The target is the substrate-binding protein of a phosphate ABC transporter from Undibacterium. The binding site covers a helical stretch and its neighbouring loops, with exposed hydrophobic side chains among polar and charged ones.

Target sequence: MKALCHLILCLGFWGCCHAAQADLVVIANPQSGIEKLSKDEVINLYMGRNRKLASGMNAMPLDMTAANTEKAKFYALLVNKNLPEINSYWARLMFSGQGSPPMQVESADEVMDIVSSNKAAIGYIERKKLDKRVRMIYDPTQ

Starting binder, 65 residues: MITKEDLAFFDLDHLRKLLDAYETGEADKYLEKVQGPMSPEEREFYEANKEYDIEALREYLEENQ

Predicted starting complex, target first:
Amino acid sequence: MKALCHLILCLGFWGCCHAAQADLVVIANPQSGIEKLSKDEVINLYMGRNRKLASGMNAMPLDMTAANTEKAKFYALLVNKNLPEINSYWARLMFSGQGSPPMQVESADEVMDIVSSNKAAIGYIERKKLDKRVRMIYDPTQ
Amino acid sequence: MITKEDLAFFDLDHLRKLLDAYETGEADKYLEKVQGPMSPEEREFYEANKEYDIEALREYLEENQ
Repeated sequence: MKALCHLILCLGFWGCCHAAQADLVVIANPQSGIEKLSKDEVINLYMGRNRKLASGMNAMPLDMTAANTEKAKFYALLVNKNLPEINSYWARLMFSGQGSPPMQVESADEVMDIVSSNKAAIGYIERKKLDKRVRMIYDPTQ
Repeated sequence: MITKEDLAFFDLDHLRKLLDAYETGEADKYLEKVQGPMSPEEREFYEANKEYDIEALREYLEENQ
């Protein structure tokens, strides 16, 4: 009798722990001329493989500070790499003269302010912070 | 040349490990972890600037203690 009750109770508590994962989207300026980007296009911009938007403007990918949990989730979702691996990647490009990492910003409010006022800027934010000042151009859930 | 804005990409614990890797001769292992061996052009640039870059890193860490 005790073993049977144990098995039932162990199955009952598993369902709640994963609701806290950020639902991140990539955004751009509504006047950028960008409607949608593929995952590979977002990767190429954020990893410095492509420095330009399709319009010919120099891309300004925005990133969060290392203290922001969204940063770790973004790179895990985008390229399946942890922050130490992303750090090693950018350290290599910086110290070999191949590029500079994305501009660091401290909050989603700063991302929104910069993207809404700069046609070359691309950023990521939680979906719940999305509003009419910006356009969602990549949704990793689709 | 590495700038303070570039170094701000990393957290301080990461930069301390990177400096230690430079000072102990382990920098190649760190820098080649994700992308593999440096090309001859990458190697030439890296070696030519290494002393400046290490000093810039050391100064940044001192400023941000």

All structures and outcomes here are computed, so the effects are likely but unverified. Each variant mutates the best binder design so far and is compared with it.

## Variant 1: positions 45 and 56

Phe45 to Tyr is paired with Ala56 to Leu, both in the binder's fourth helix. Phe45 rests against target Phe95, Ser96 and Gly97, while Ala56 has no stable target contact. Computed for the pair: much weaker binding. The binder cannot be placed reliably, and either mutation could be responsible. Both are dropped.

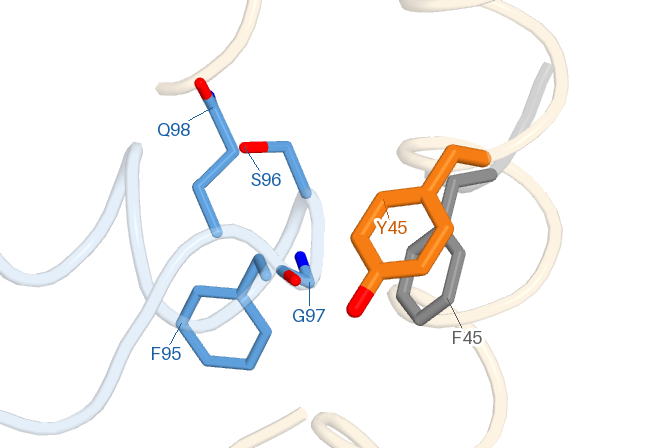
Phe45 to Tyr, overlaid on the earlier pose, with the old side chain gray, the new one orange and target Phe95, Ser96, Gly97 and Gln98 blue. Here and below, any dashes link polar atoms that lie close in one sampled model; a bond that most other predictions lack is treated as absent in the text.

## Variant 2: position 32

Glu32, in the third helix, only grazes target Arg92. When Glu32 to Trp is introduced, predicted binding is greatly weakened, so Glu stays. No reliable pose emerges, and the slight original contact does not explain so large a loss.

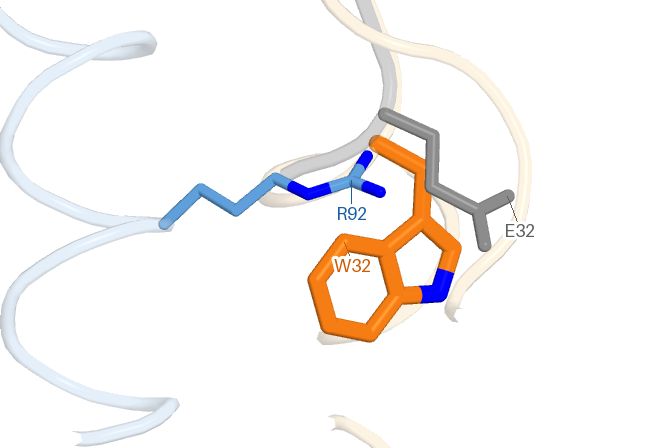
Glu32 to Trp beside target Arg92.

## Variant 3: positions 6 and 14

Asp6 to Met comes with His14 to Val. In the first helix, Asp6 touches target Met94, Ser100 and Pro101 and hydrogen-bonds to Ser100. In the second, His14 hydrogen-bonds to target Asn87. When you put both mutations in, predicted affinity rises sharply, making this the best design so far. Each new residue keeps the same neighbours without the hydrogen bond. This variant alone cannot assign the credit.

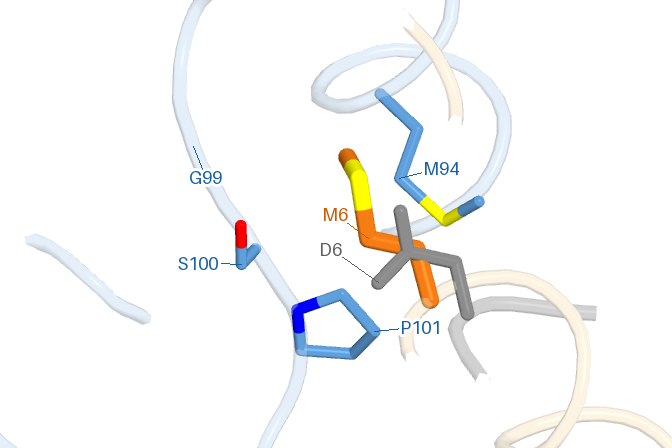
Asp6 to Met beside target Met94, Gly99, Ser100 and Pro101.

## Variant 4: positions 6 and 42

Met6 to Gln is combined with Glu42 to Arg. Met6 touches target Met94, Ser100 and Pro101. Glu42, in the fourth helix, forms a salt bridge with target Arg92, hydrogen-bonds to Gln98 and touches Ser96. Computed binding is far weaker, and the pair is discarded. The pose becomes uncertain. Repulsion between the two arginines is plausible, although Gln6 may contribute.

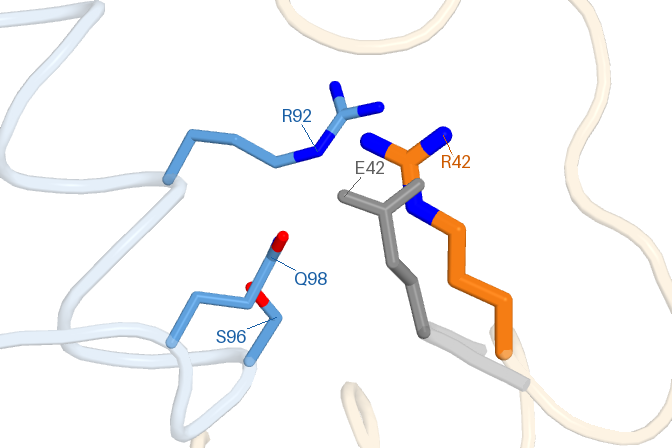
Glu42 to Arg, overlaid on the earlier pose, near target Arg92, Ser96 and Gln98.

## Variant 5: position 45

Phe45 to Met replaces the ring covering target Phe95, Ser96 and Gly97. With this mutation, modelled binding is greatly weakened, so Phe stays. Met45 reaches only Ser96, suggesting that a flexible hydrophobic chain cannot replace the ring's broad face.

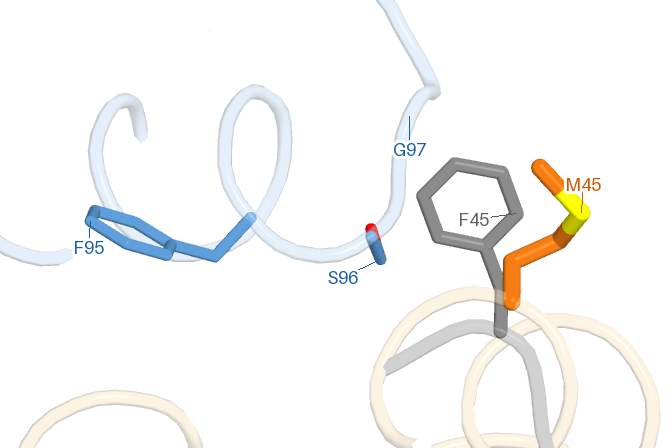
Phe45 to Met beside target Phe95, Ser96 and Gly97.

## Variant 6: position 11

Asp11, in a binder loop, brushes target Ala66. When you put in Asp11 to Gly, predicted affinity holds, and the mutation is not kept. Gly11 makes no lasting contact, while binder Phe9 picks up target Lys71. The aspartate probably contributes little.

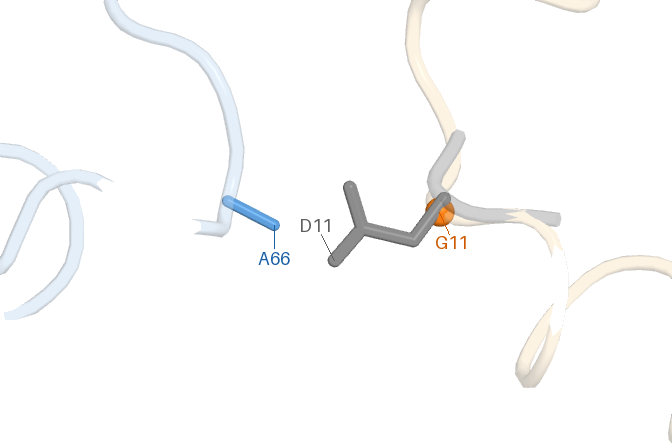
Asp11 to Gly near target Ala66.

## Variant 7: position 6

Met6 to Val shortens the side chain lying against target Met94, Ser100 and Pro101. Computed for this mutation: weaker binding, so Met stays. Val6 retains only Met94, and nearby contacts rearrange, with binder Phe9 leaving target Trp90. The short, branched side chain may fit this surface poorly.

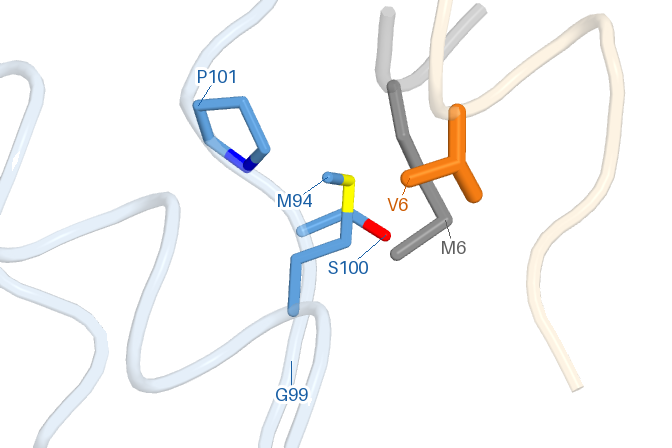
Met6 to Val beside target Met94, Gly99, Ser100 and Pro101.

## Variant 8: position 6

Met6 to Leu places another hydrophobic residue beside target Met94, Ser100 and Pro101. Once it is introduced, predicted binding is weakened, and Met is again retained. Leu6 misses Pro101, and binder Phe9 again loses target Trp90. Shape seems to matter more here than hydrophobicity alone.

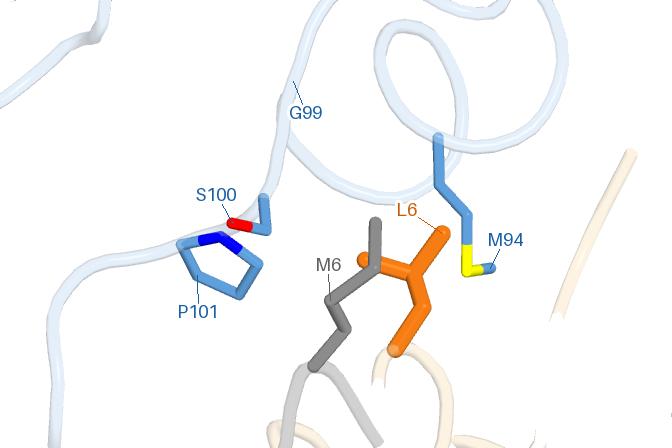
Met6 to Leu beside target Met94, Gly99, Ser100 and Pro101.

## Variant 9: position 45

Phe45 to Leu sets a branched aliphatic group where the ring meets target Phe95, Ser96 and Gly97. When you make this mutation, expected affinity falls, so it is dropped. Leu45 merely skims Ser96. Like Met, it loses Phe95 and Gly97, which supports a need for the flat ring.

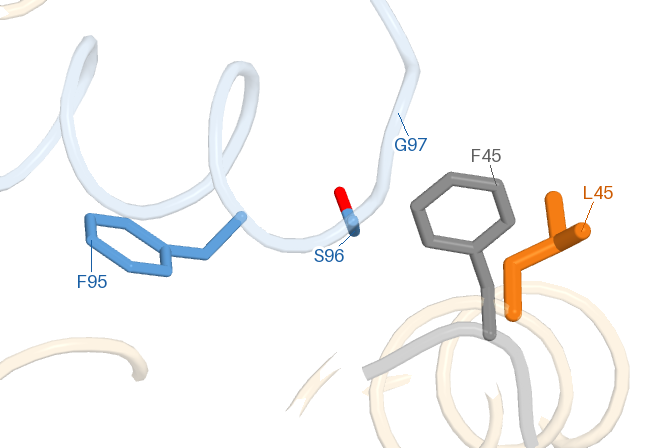
Phe45 to Leu beside target Phe95, Ser96 and Gly97.

## Variant 10: positions 6 and 46

Met6 to Glu accompanies Tyr46 to Trp. Met6 contacts target Met94, Ser100 and Pro101, and Tyr46, in the fourth helix, leans on target Phe95. Computed for the pair: much weaker binding, so neither is kept. No dependable pose is found. The larger ring might crowd Phe95, but its effect cannot be separated from that of Glu6.

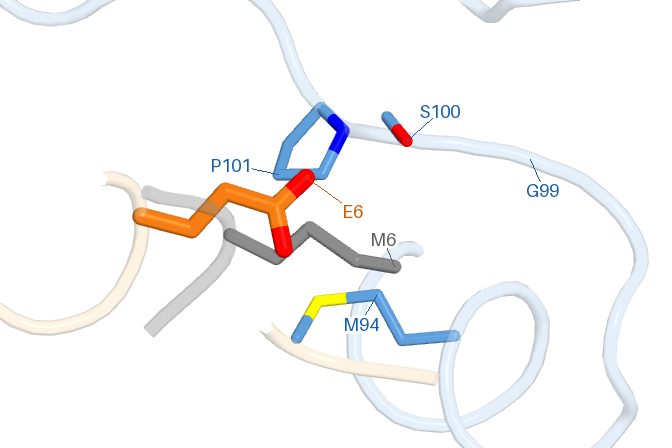
Met6 to Glu, overlaid on the earlier pose, near target Met94, Gly99, Ser100 and Pro101.

## Variant 11: position 9

Phe9, in the first helix, touches target Trp90, Pro101, Pro102 and Gln104. When Phe9 to Leu is introduced, predicted binding is essentially unchanged, and Phe stays. Leu9 keeps its packing against Pro101 alone, but its backbone hydrogen-bonds to Gln104, which may offset the lost ring contacts.

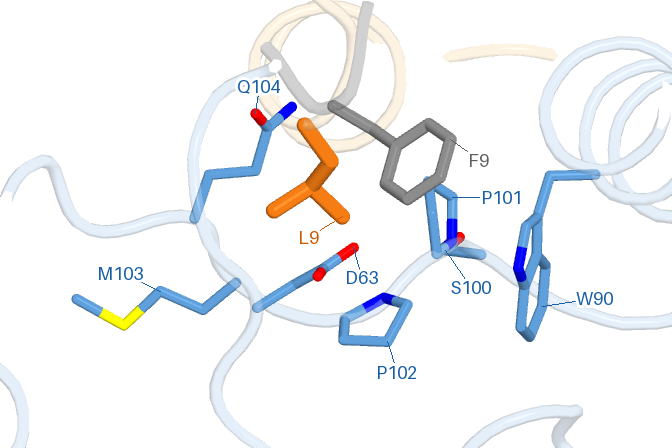
Phe9 to Leu among target Asp63, Trp90 and Ser100 through Gln104.

## Variant 12: position 35

Gln35, in a binder loop, lies against target Tyr89 and Arg92 and hydrogen-bonds to the Tyr89 backbone. When you put in Gln35 to Val, predicted affinity falls steeply, so Gln stays. The binder has no well-defined placement. Valine may lack the reach and polarity this spot favors.

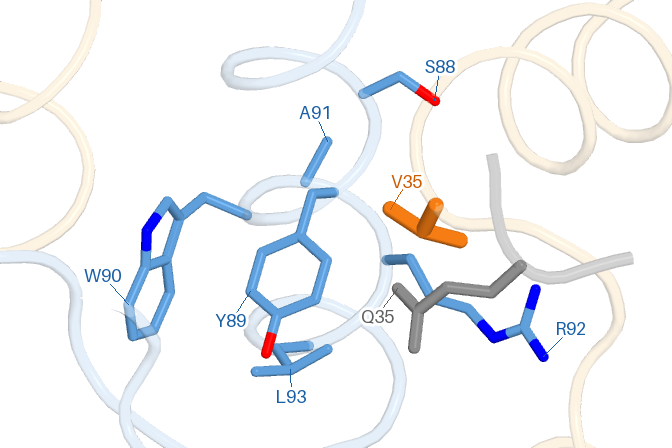
Gln35 to Val, overlaid on the earlier pose, near target Ser88 through Leu93.

## Variant 13: position 31

Leu31 to Asp adds a charge to the third helix, where Leu31 touches target Ala91 and its backbone hydrogen-bonds to Arg92. Computed binding is far weaker, and Leu is retained. Asp31 gains a salt bridge with Arg92, but the original contacts disappear, and binder Tyr30 also loses Ala91. The ion pair probably cannot repay the lost hydrophobic packing and the cost of stripping water from a carboxylate.

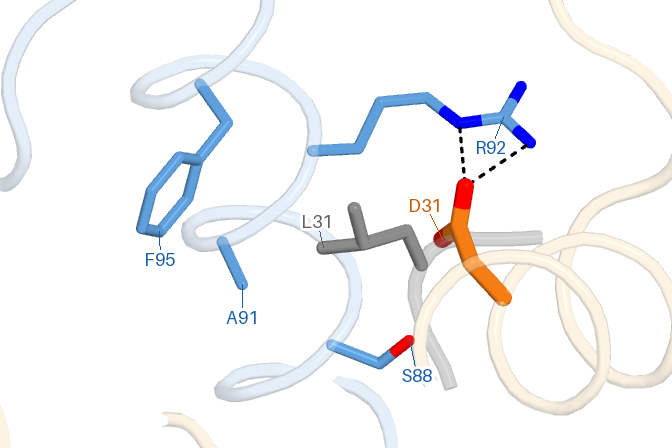
Leu31 to Asp beside target Ser88, Ala91, Arg92 and Phe95.

## Variant 14: position 6

Met6 to Asp restores the starting residue beside target Met94, Ser100 and Pro101. With it introduced, modelled binding is essentially unchanged, and Met stays. Asp6 touches all the same residues and regains its hydrogen bond to Ser100. This variant differs from the start only by His14 to Val, so that mutation probably supplies the gain in variant 3, though the contacts do not show why.

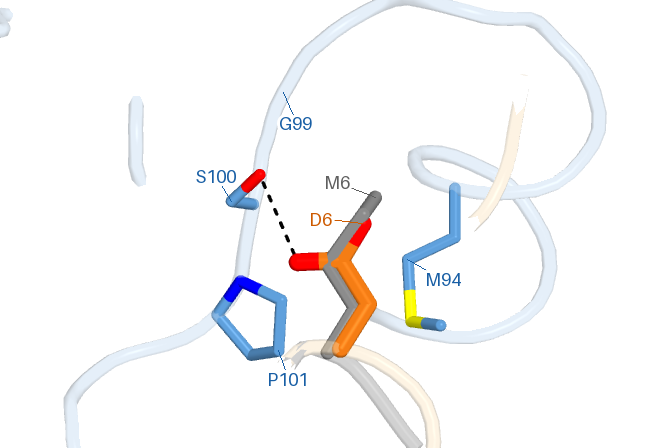
Met6 to Asp beside target Met94, Gly99, Ser100 and Pro101.

## Variant 15: positions 22 and 42

Tyr22 to Asp is paired with Glu42 to Arg. Tyr22, in the second helix, touches target Phe95, while Glu42 engages target Arg92, Ser96 and Gln98. When you put both in, predicted affinity drops sharply, and both are discarded. The pose is unresolved. A charge beside Phe95 and a reversed charge beside Arg92 could each be costly.

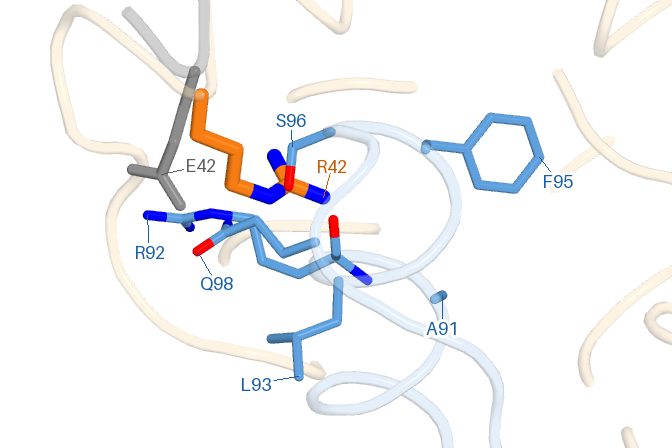
Glu42 to Arg, overlaid on the earlier pose, near target Arg92, Phe95, Ser96 and Gln98.

## Variant 16: position 18

Leu18, in the second helix, rests against target Phe95. Computed for Leu18 to Phe: tighter binding, making this the best design so far. Phe18 keeps that contact, and binder Ile54 joins it as Tyr22 withdraws. Aromatic packing probably encloses Phe95 better. The gain comes even though binder Gln35 loses its hydrogen bond to target Tyr89.

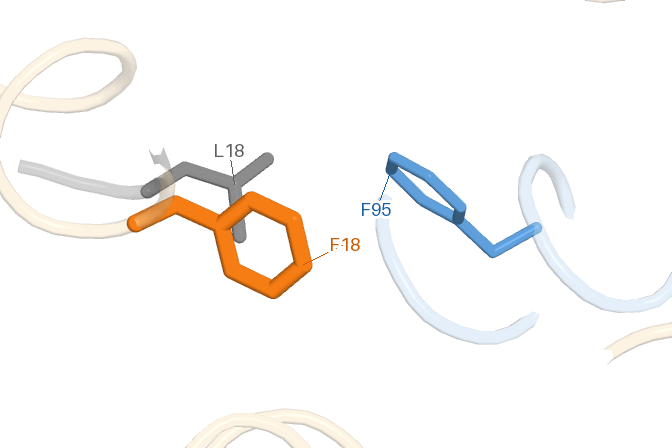
Leu18 to Phe beside target Phe95.

## Variant 17: position 42

Glu42 to Gly removes the side chain that pairs with target Arg92, hydrogen-bonds to Gln98 and touches Ser96. When it is introduced, predicted binding is greatly weakened, so Glu stays. Gly42 has only a faint contact with Ser96. As with the arginine variants, losing the carboxylate is a likely cause, and glycine may also loosen the helix.

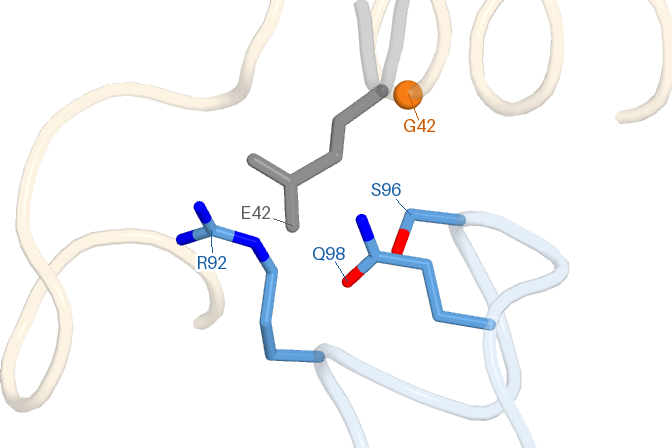
Glu42 to Gly near target Arg92, Ser96 and Gln98.

## Variant 18: position 9

Phe9 to Tyr adds a hydroxyl to a ring that now touches target Ile86, Trp90, Pro101, Pro102 and Gln104. When you make this mutation, predicted affinity rises, and it is kept. Tyr9 still lies against Trp90, Pro101 and Gln104, hydrogen-bonds to target Asp63 and Lys71, and adds a backbone hydrogen bond to Gln104. The hydroxyl probably helps by reaching polar partners that neither Phe nor Leu can bond with.

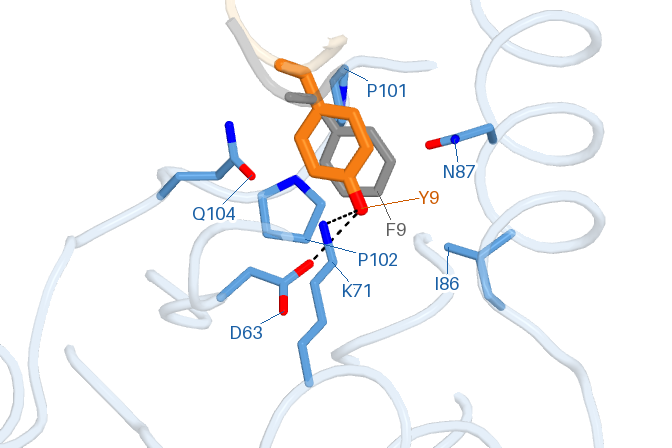
Phe9 to Tyr among target Asp63, Lys71, Ile86, Asn87, Pro101, Pro102 and Gln104.

## The resulting design

The best design overall carries Asp6 to Met, Phe9 to Tyr, His14 to Val and Leu18 to Phe. It is predicted to bind far better than the start, with a confidently modelled interface.

Final sequence: MITKEMLAYFDLDVLRKFLDAYETGEADKYLEKVQGPMSPEEREFYEANKEYDIEALREYLEENQ

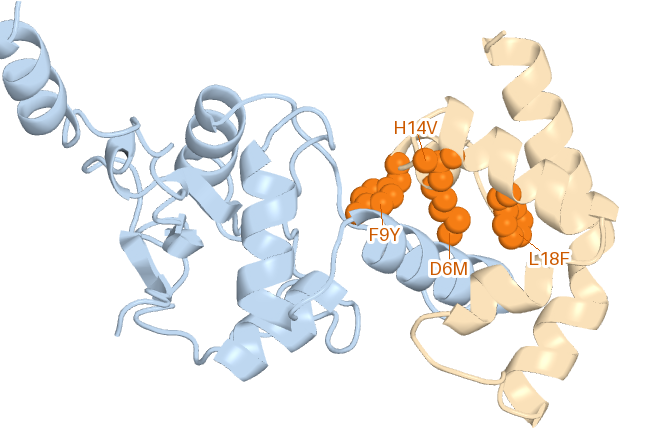
The final complex, with the target pale blue, the binder pale orange and side chains differing from the start as orange spheres.

## What this target wants

The predictions favor a hydrophobic, largely aromatic enclosure around target Phe95, including binder Phe18, Leu31, Phe45, Tyr46 and Ile54. Phe outperforms Leu at both 18 and 45. Around target Arg92, they favor the carboxylate of binder Glu42, a long polar Gln35, and backbone hydrogen bonds from binder residues 31, 36 and 37.

Near target Trp90, binder position 9 does best with Tyr, which combines ring packing with hydrogen bonds to target Asp63 and Lys71. Binder position 6 accepts Met or Asp, both of which span target Met94, Ser100 and Pro101. Val is favored over His at binder position 14, although it has no target contact in the final model.

The predictions argue against Val or Leu at binder position 6, Trp at 32, Val at 35, Met or Leu at 45, and losing the acid at 42. They also disfavor Asp at 31, where a new salt bridge comes at the expense of hydrophobic packing.